A tryptophan on a surface loop marked the binding site on the target, a GyrI-like small molecule binding domain-containing protein. Beside it ran a second loop rich in hydrophobic side chains, and an 83-residue helical minibinder lay against both. Nothing here was measured: the complexes were predicted, and effects on binding were estimated from those models.

Target sequence: METAESQTTKSTGCCEPFDPKPWQDKEITWDNKIFIKDHVTSFLHIPLNMGKKIIKNMGLIEKAQARPTQQLMLTDEKSLWGADIYIDVSKDVPGAEMAKISGTFLTKVFEGPYKNAGKWAQEMKEYVESKGKQLKKLYFSYTTCPACAKAYGKNYVVLFAQI

Starting binder: SEEEELYRKYRENPDDPDVEEQLLEFFKSQGMSEEEARTKLVAVYLSFMPPEQIEFKREMFKEEGMPEQFEALLQQMEEFKNQ

Folding the sequences together gives this model.
């Protein structure tokens, strides 16, 4: 949702460009990294209530003083009709559904329109296999709202591939 | 009716998995495929939105190159509202 992303980016520099370098072709390992888990309703993988969910959860995070050192949201594209989002937090947040993620992930940054997501998923799978690994789970981290993508002329998405 | 109660519960908490499952089973019992039932559930969800939010979503789908798909969904939403 534009509104939620706009509000988040306004408070922290909405027009700030995304730096792809920390995420390009990296390997990371998490041990019970904590997130707020929420669900968004979608149609054809386009979220219908993402902004509402982000506003709600950012309010809970603020109240609990649970801001993370690293801004990260993972999207699990469950189906054409829904997705789960995982919002990074520094500690448990009262009133929110909590989740933990463990594992080793390869990350890769992609640039282009959101309609390329299927192509990127295939490219990421091939990248993982080129490393002699098997793709177990894939998350998308959308870094730019539509308005900022238009203003910058670039849209970056980071794929997190659990190996 | 039991059906009307399910729609009320879904409006109050669209993320309730028990209500979602019951509505999907109801739609499938009427002959819908899984895909058709899931799409109808989204149309019901849209029926809860104010018109200004619908117009905003219309522009989103147009920009993503899927305006006809969203218009078809809106037609299903209107059919739901008229039943």
């Amino acid at each position: 949702m534009e509104t939620a992303e706009s509000q988040t980016t306004k408070s922290t520099g909405c027009c700030e460009p995304f730096d792809p370098k920390p995420w390009q072709d990296k390997e990371i390992t998490w041990d019970n990294k904590i997130f707020i888990k929420d669900h968004v309703t979608s149609f054809l993988h386009i979220p219908l209530n993402m902004g509402k969910k982000i506003i709600k959860n950012m309010g809970l995070i603020e109240k609990a003083q649970a801001r993370p050192t690293q801004q990260l949201m993972l999207t699990d594209e469950k189906s054409l009709w829904g997705a789960d989002i995982y919002i990074d937090v520094s500690k448990d947040v009262p009133g929110a559904e909590m989740a933990k993620i463990s594992g080793t992930f390869l990350t890769k940054v992609f640039e282009g329109p959101y309609k390329n997501a299927g192509k990127w998923a295939q490219e990421m799978k091939e990248y993982v296999e080129s490393k002699g690994k098997q793709l177990k789970k894939l998350y998308f981290s959308y870094t730019t709202c539509p308005a900022c993508a238009k203003a910058y002329g670039k849209n970056y998405v980071v794929l997190f591939a659990q190996i | 009716s039991e059906e009307e109660e399910l729609y009320r519960k879904y409006r109050e908490n669209p993320d309730d998995p028990d209500v979602e499952e019951q509505l999907l089973e109801f739609f499938k019992s009427q002959g819908m495929s899984e895909e058709e039932a899931r799409t109808k559930l989204v149309a019901v969800y849209l029926s809860f939105m104010p018109p200004e939010q619908i117009e905003f979503k219309r522009e989103m789908f147009k920009e993503e190159g899927m305006p006809e798909q969203f218009e078809a969904l809106l037609q299903q939403m209107e059919e739901f509202k008229n039943q």

Each variant was made from the parent, meaning the best design up to that point. The first was M60R+F61Y+F70R+L73K, in helices 4 and 5. Binder F61 rested against target F43, I46 and L48, and L73 against target F43, while M60 and F70 only grazed that loop. Predicted binding was greatly reduced. The binder could no longer be placed reliably, perhaps because three new positive charges faced a hydrophobic surface.

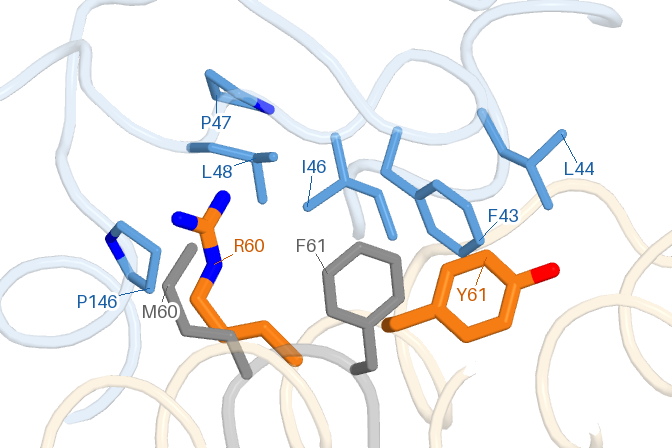
F61Y and M60R near target F43, I46, P47 and L48, with old side chains in gray, new ones in orange and target residues in blue. Dashes in these pictures mark polar contacts in a single prediction; the text counts only contacts that most of the models share.

E35L+R38L+F56E replaced two helix 3 residues that lay against the target's tryptophan, W81, and one in helix 4 with no lasting contact. The result was a large reduction in predicted binding. L38 still reached target W81, but L35 did not, and binder T39 lost its hydrogen bond to it. Hydrophobicity alone apparently did not ensure a fit around the ring.

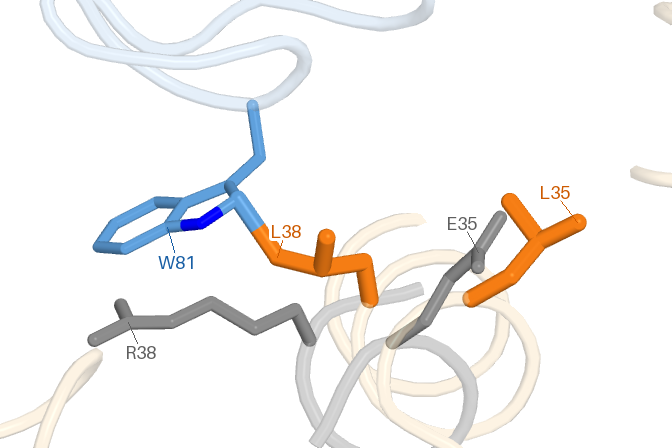
R38L and E35L beside target W81.

Q53E+K57Q+F61H lay entirely in helix 4. Binder Q53 had no regular partner, K57 touched target L48 and hydrogen-bonded to its backbone, and F61 covered target F43, I46 and L48. Predicted binding improved, and this variant became the parent. Q57 stayed against target L48 but bonded to the backbone of P47. H61 kept contact with target F43 and I46 and added a hydrogen bond to the F43 backbone. Binder Q69 and F70 also settled onto F43, while E53 remained free. Histidine offers both a flat ring and polar nitrogens, which probably suited a hydrophobic loop with accessible backbone, though its contribution was not isolated.

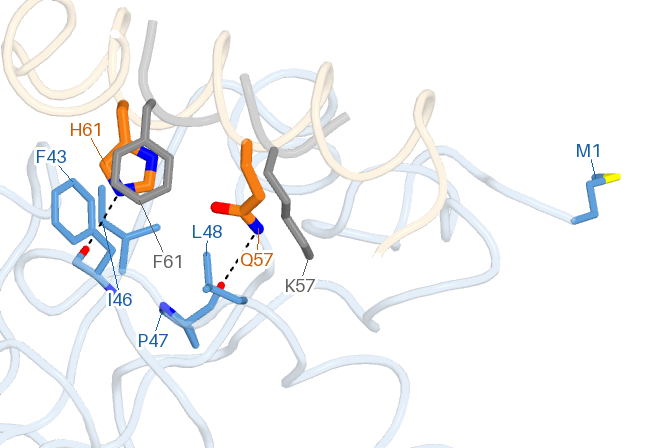
F61H and K57Q with target F43, I46, P47 and L48.

Next came E35V+M49A+E64F+M66L. Binder E35 touched target W81, M49 grazed target L48, and M66 lay on target L44 and I46. E64 leaned on target I46 and Y114 and bonded to the K115 backbone. Predicted binding was reduced. V35, F64 and L66 preserved the packing, but the K115 bond disappeared, as did the H61 bond to target F43 and the contacts of binder T39 and V42 with target W81. These scattered losses suggested a shift in the binder's seating.

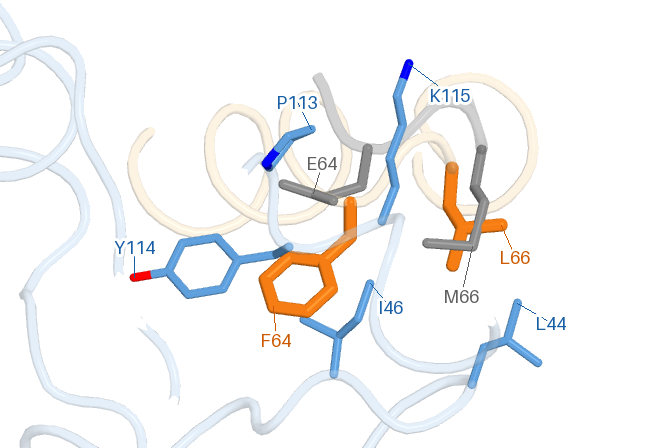
E64F and M66L with target L44, I46, Y114 and K115.

In E35F+V42I+Y45E+Q69R, the original E35 and V42 touched target W81, V42 and Q69 met target F43, and Q69 also reached target L44. Y45 lay across target T41, L48 and N49, hydrogen-bonding to the last. This combination sharply reduced predicted binding. F35 and I42 gained neighbors, and E45 bonded to target T41 and N49 but left L48. Binder T39 and H61 lost their hydrogen bonds. Removing an aromatic ring from the hydrophobic loop may have cost more than the new contacts returned.

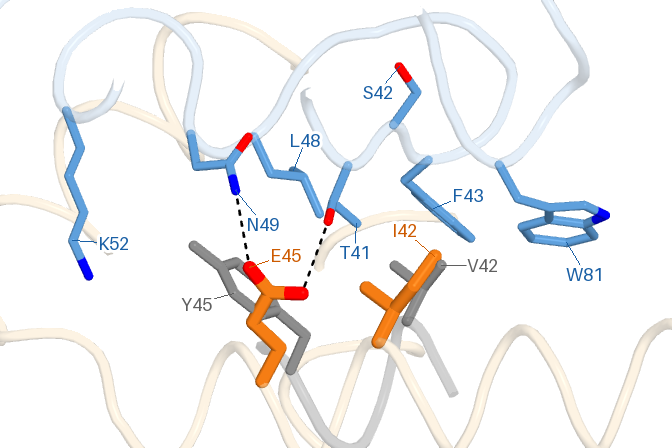
V42I and Y45E among target T41, F43, L48, N49 and W81.

E35D+R38Q+Q69E+L73V altered two residues resting on target W81 and two on target F43, of which Q69 also touched target L44. Predicted binding was essentially unchanged, so the parent stayed. The shorter D35, Q38 and V73 kept their partners, while E69 retained only target L44. Binder T39 again lost its bond to target W81, suggesting that this bond was dispensable, or was offset by new contacts from binder M49 and F56.

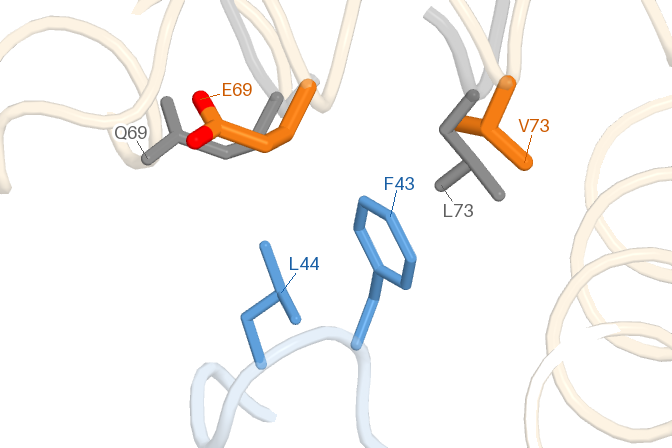
Q69E and L73V beside target F43 and L44.

E25D+E64A+M66F combined a noncontacting position in helix 2 with E64, which met target I46, Y114 and K115, and M66, which met target L44 and I46. It left predicted binding about the same and was not kept. A64 touched only target I46, and F66 only target L44, while binder E53 gained a salt bridge to target K52. Either the lost contacts mattered little or the bridge compensated.

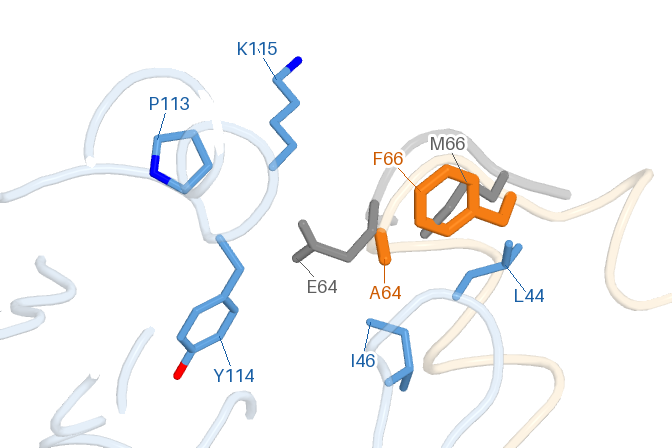
E64A and M66F with target L44, I46, Y114 and K115.

Q57F+Q69W+L73V replaced the glutamine bonded to the target's P47 backbone and two helix 5 residues on target F43. Predicted binding fell steeply, and no dependable arrangement of the complex emerged. Since L73V had been tolerated earlier, the aromatics were the likelier cause: a phenylalanine side chain cannot make that hydrogen bond, and tryptophan may have crowded the loop.

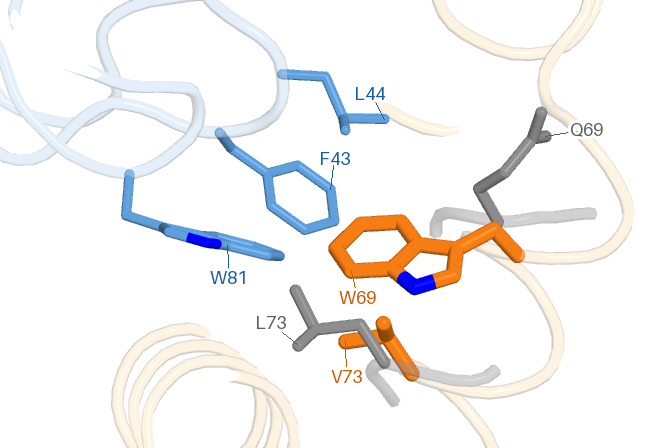
Q69W and L73V near target F43, L44 and W81.

Q57R+M60Q+H61R+E64R changed the contact face of helix 4, where Q57, H61 and E64 each bonded to the target's backbone and M60 touched target P146. Here predicted binding was strongly reduced, with the binder's position left uncertain. Three long, positive arginines may have fitted poorly and been repelled by nearby target lysines.

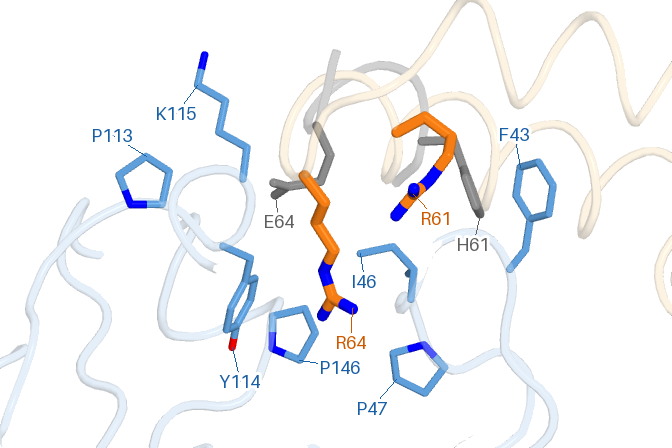
E64R and H61R near target F43, I46, Y114 and K115.

R38N+T39I+L41Y+L73A involved helices 3 and 5. Binder R38 lay against target W81, T39 hydrogen-bonded to it, L41 had no lasting contact, and L73 touched target F43. Predicted binding was improved, and all four mutations passed into the new parent. N38 and I39 both rested on target W81, Y41 reached target T41, and A73 still met target F43. Farther away, binder P17 met target H39, and D15 exchanged its salt bridge with target K53 for hydrogen bonds to N49 and K53, also escaping the like charge of target D38. Nonpolar contact with the tryptophan and less bulk at position 73 may have allowed better seating, but no single mutation could be credited.

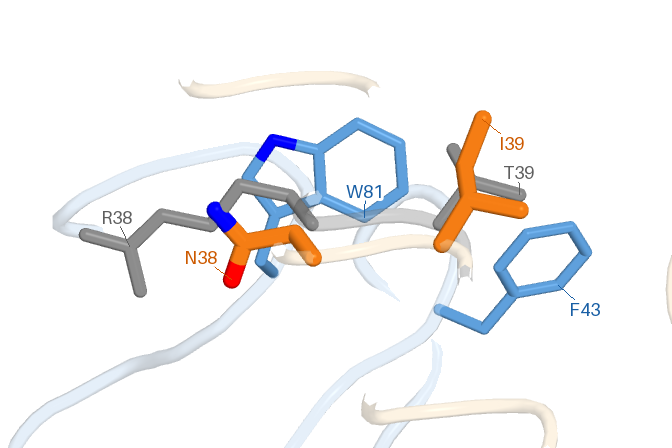
T39I and R38N with target F43 and W81.

V42I+E64M+M66H followed. In the parent, V42 touched target F43 and L48, E64 met target I46, Y114 and K115, and M66 lay on target L44 and I46. There was no appreciable change in predicted binding, and the parent was retained. I42 and M64 kept the same neighbors, although the bond to the target's K115 backbone was gone, and H66 touched only target L44. Positions 64 and 66 again appeared permissive.

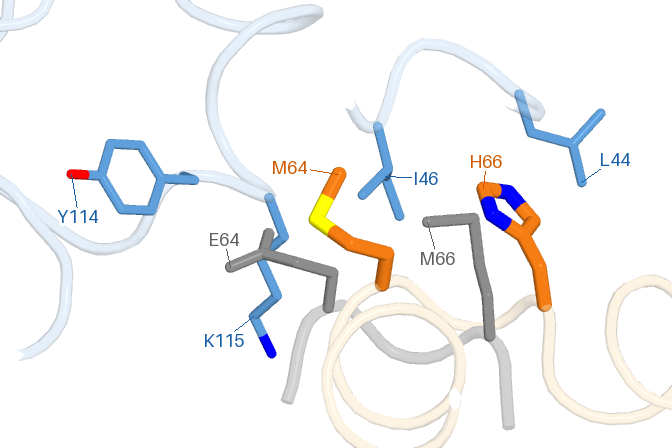
E64M and M66H with target L44, I46, Y114 and K115.

D15H+E53V+M60I+A73F included the binder's loop aspartate, which hydrogen-bonded to target N49 and K53 and formed a salt bridge with K52. Binder E53 grazed that same K52, M60 touched target P146, and A73 met target F43. Predicted binding dropped greatly, and the models gave no trustworthy placement. Loss of the charge pair and added bulk at position 73 were both plausible causes.

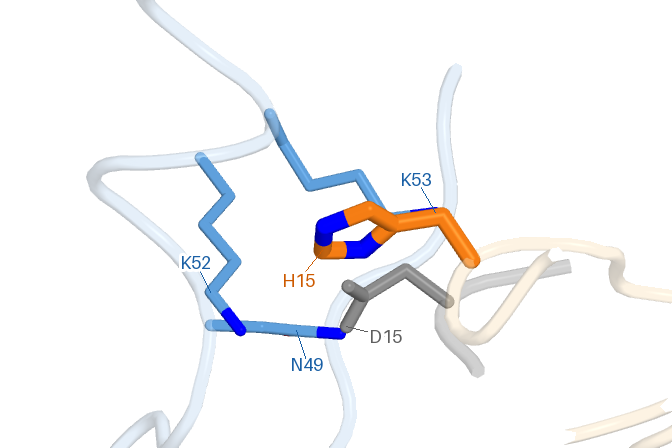
D15H, with the variant overlaid on the parent's pose, near target N49, K52 and K53.

In E35N+M49G+E63D+A73F, the outgoing E35 touched target W81, M49 brushed target L48, E63 formed a salt bridge with target K150, and A73 met target F43. A large reduction in predicted binding followed. With no reliable complex to inspect, the cause remained open, though aspartate may have been too short for the bridge or phenylalanine too large for its space.

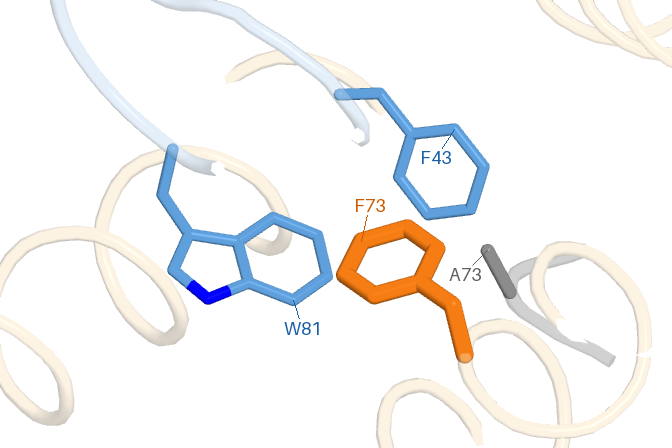
A73F near target F43 and W81.

D15N+P17Y+E35Y+A73F changed the aspartate paired with target K52 and placed aromatic rings at positions touching target H39, W81 and F43, respectively. Predicted binding was again greatly reduced. Each ring kept its position's partner, and N15 kept the hydrogen bonds but not the salt bridge. Binder E20 and H61 lost their bonds to target H39 and F43. All three variants containing A73F fared badly, which suggested crowding, although that mutation was never tested alone.

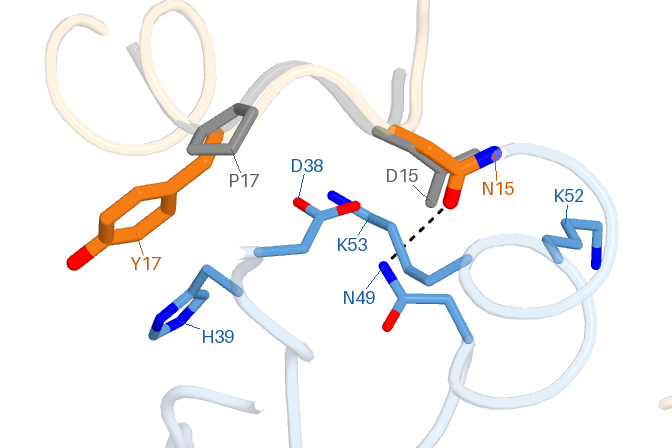
D15N and P17Y with target H39, N49, K52 and K53.

D15N+P17W+H61R+E64D replaced the same aspartate, the proline on target H39, and the residues bonded to the target backbone at F43 and K115. It reduced predicted binding. W17 stayed on target H39, but N15 lost the salt bridge and the bond to target N49. R61 touched only target I46, and D64 left I46 while staying near Y114 and K115. Binder E53 gained a bridge to target K52, which apparently could not make up for these losses.

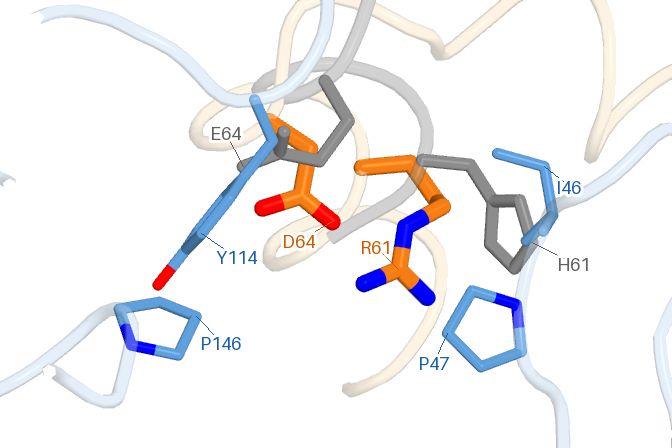
E64D and H61R, with the parent overlaid on the variant's pose, near target I46, P47, Y114 and P146.

The best design overall carried Q53E+K57Q+F61H together with R38N+T39I+L41Y+L73A. Its predicted binding was improved over the start, and its interface was modelled with confidence.

Final binder: SEEEELYRKYRENPDDPDVEEQLLEFFKSQGMSEEEANIKYVAVYLSFMPPEEIEFQREMHKEEGMPEQFEAALQQMEEFKNQ

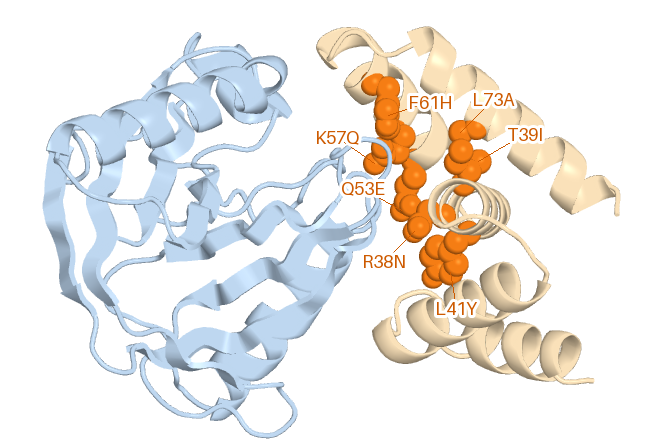
The final complex, with the target in pale blue, the binder in pale orange and side chains that differ from the start as orange spheres.

The predictions favored a binder that covered the target's hydrophobic loop from F43 to L48 while hydrogen-bonding to its backbone. Binder H61 and Q57 supplied those bonds, surrounded by packing from V42, Y45, M66, Q69, F70 and a small A73. Target W81 was met by nonpolar I39 alongside E35 and N38, and target T41 by aromatic Y41. Acidic binder residues served the polar edges, with D15 at target N49 and K52, E20 at target H39 and T41, and E63 at target K150. Binder positions 64 and 66 accepted several kinds of side chain.

Because mutations always came in groups, the cautions were inferences. The predictions favored keeping aspartate at binder position 15 and tyrosine at 45, and avoiding bulky aromatics at 57, 69 and 73, clusters of positive charge facing the hydrophobic loop, and changes that pulled H61 away from the target's backbone.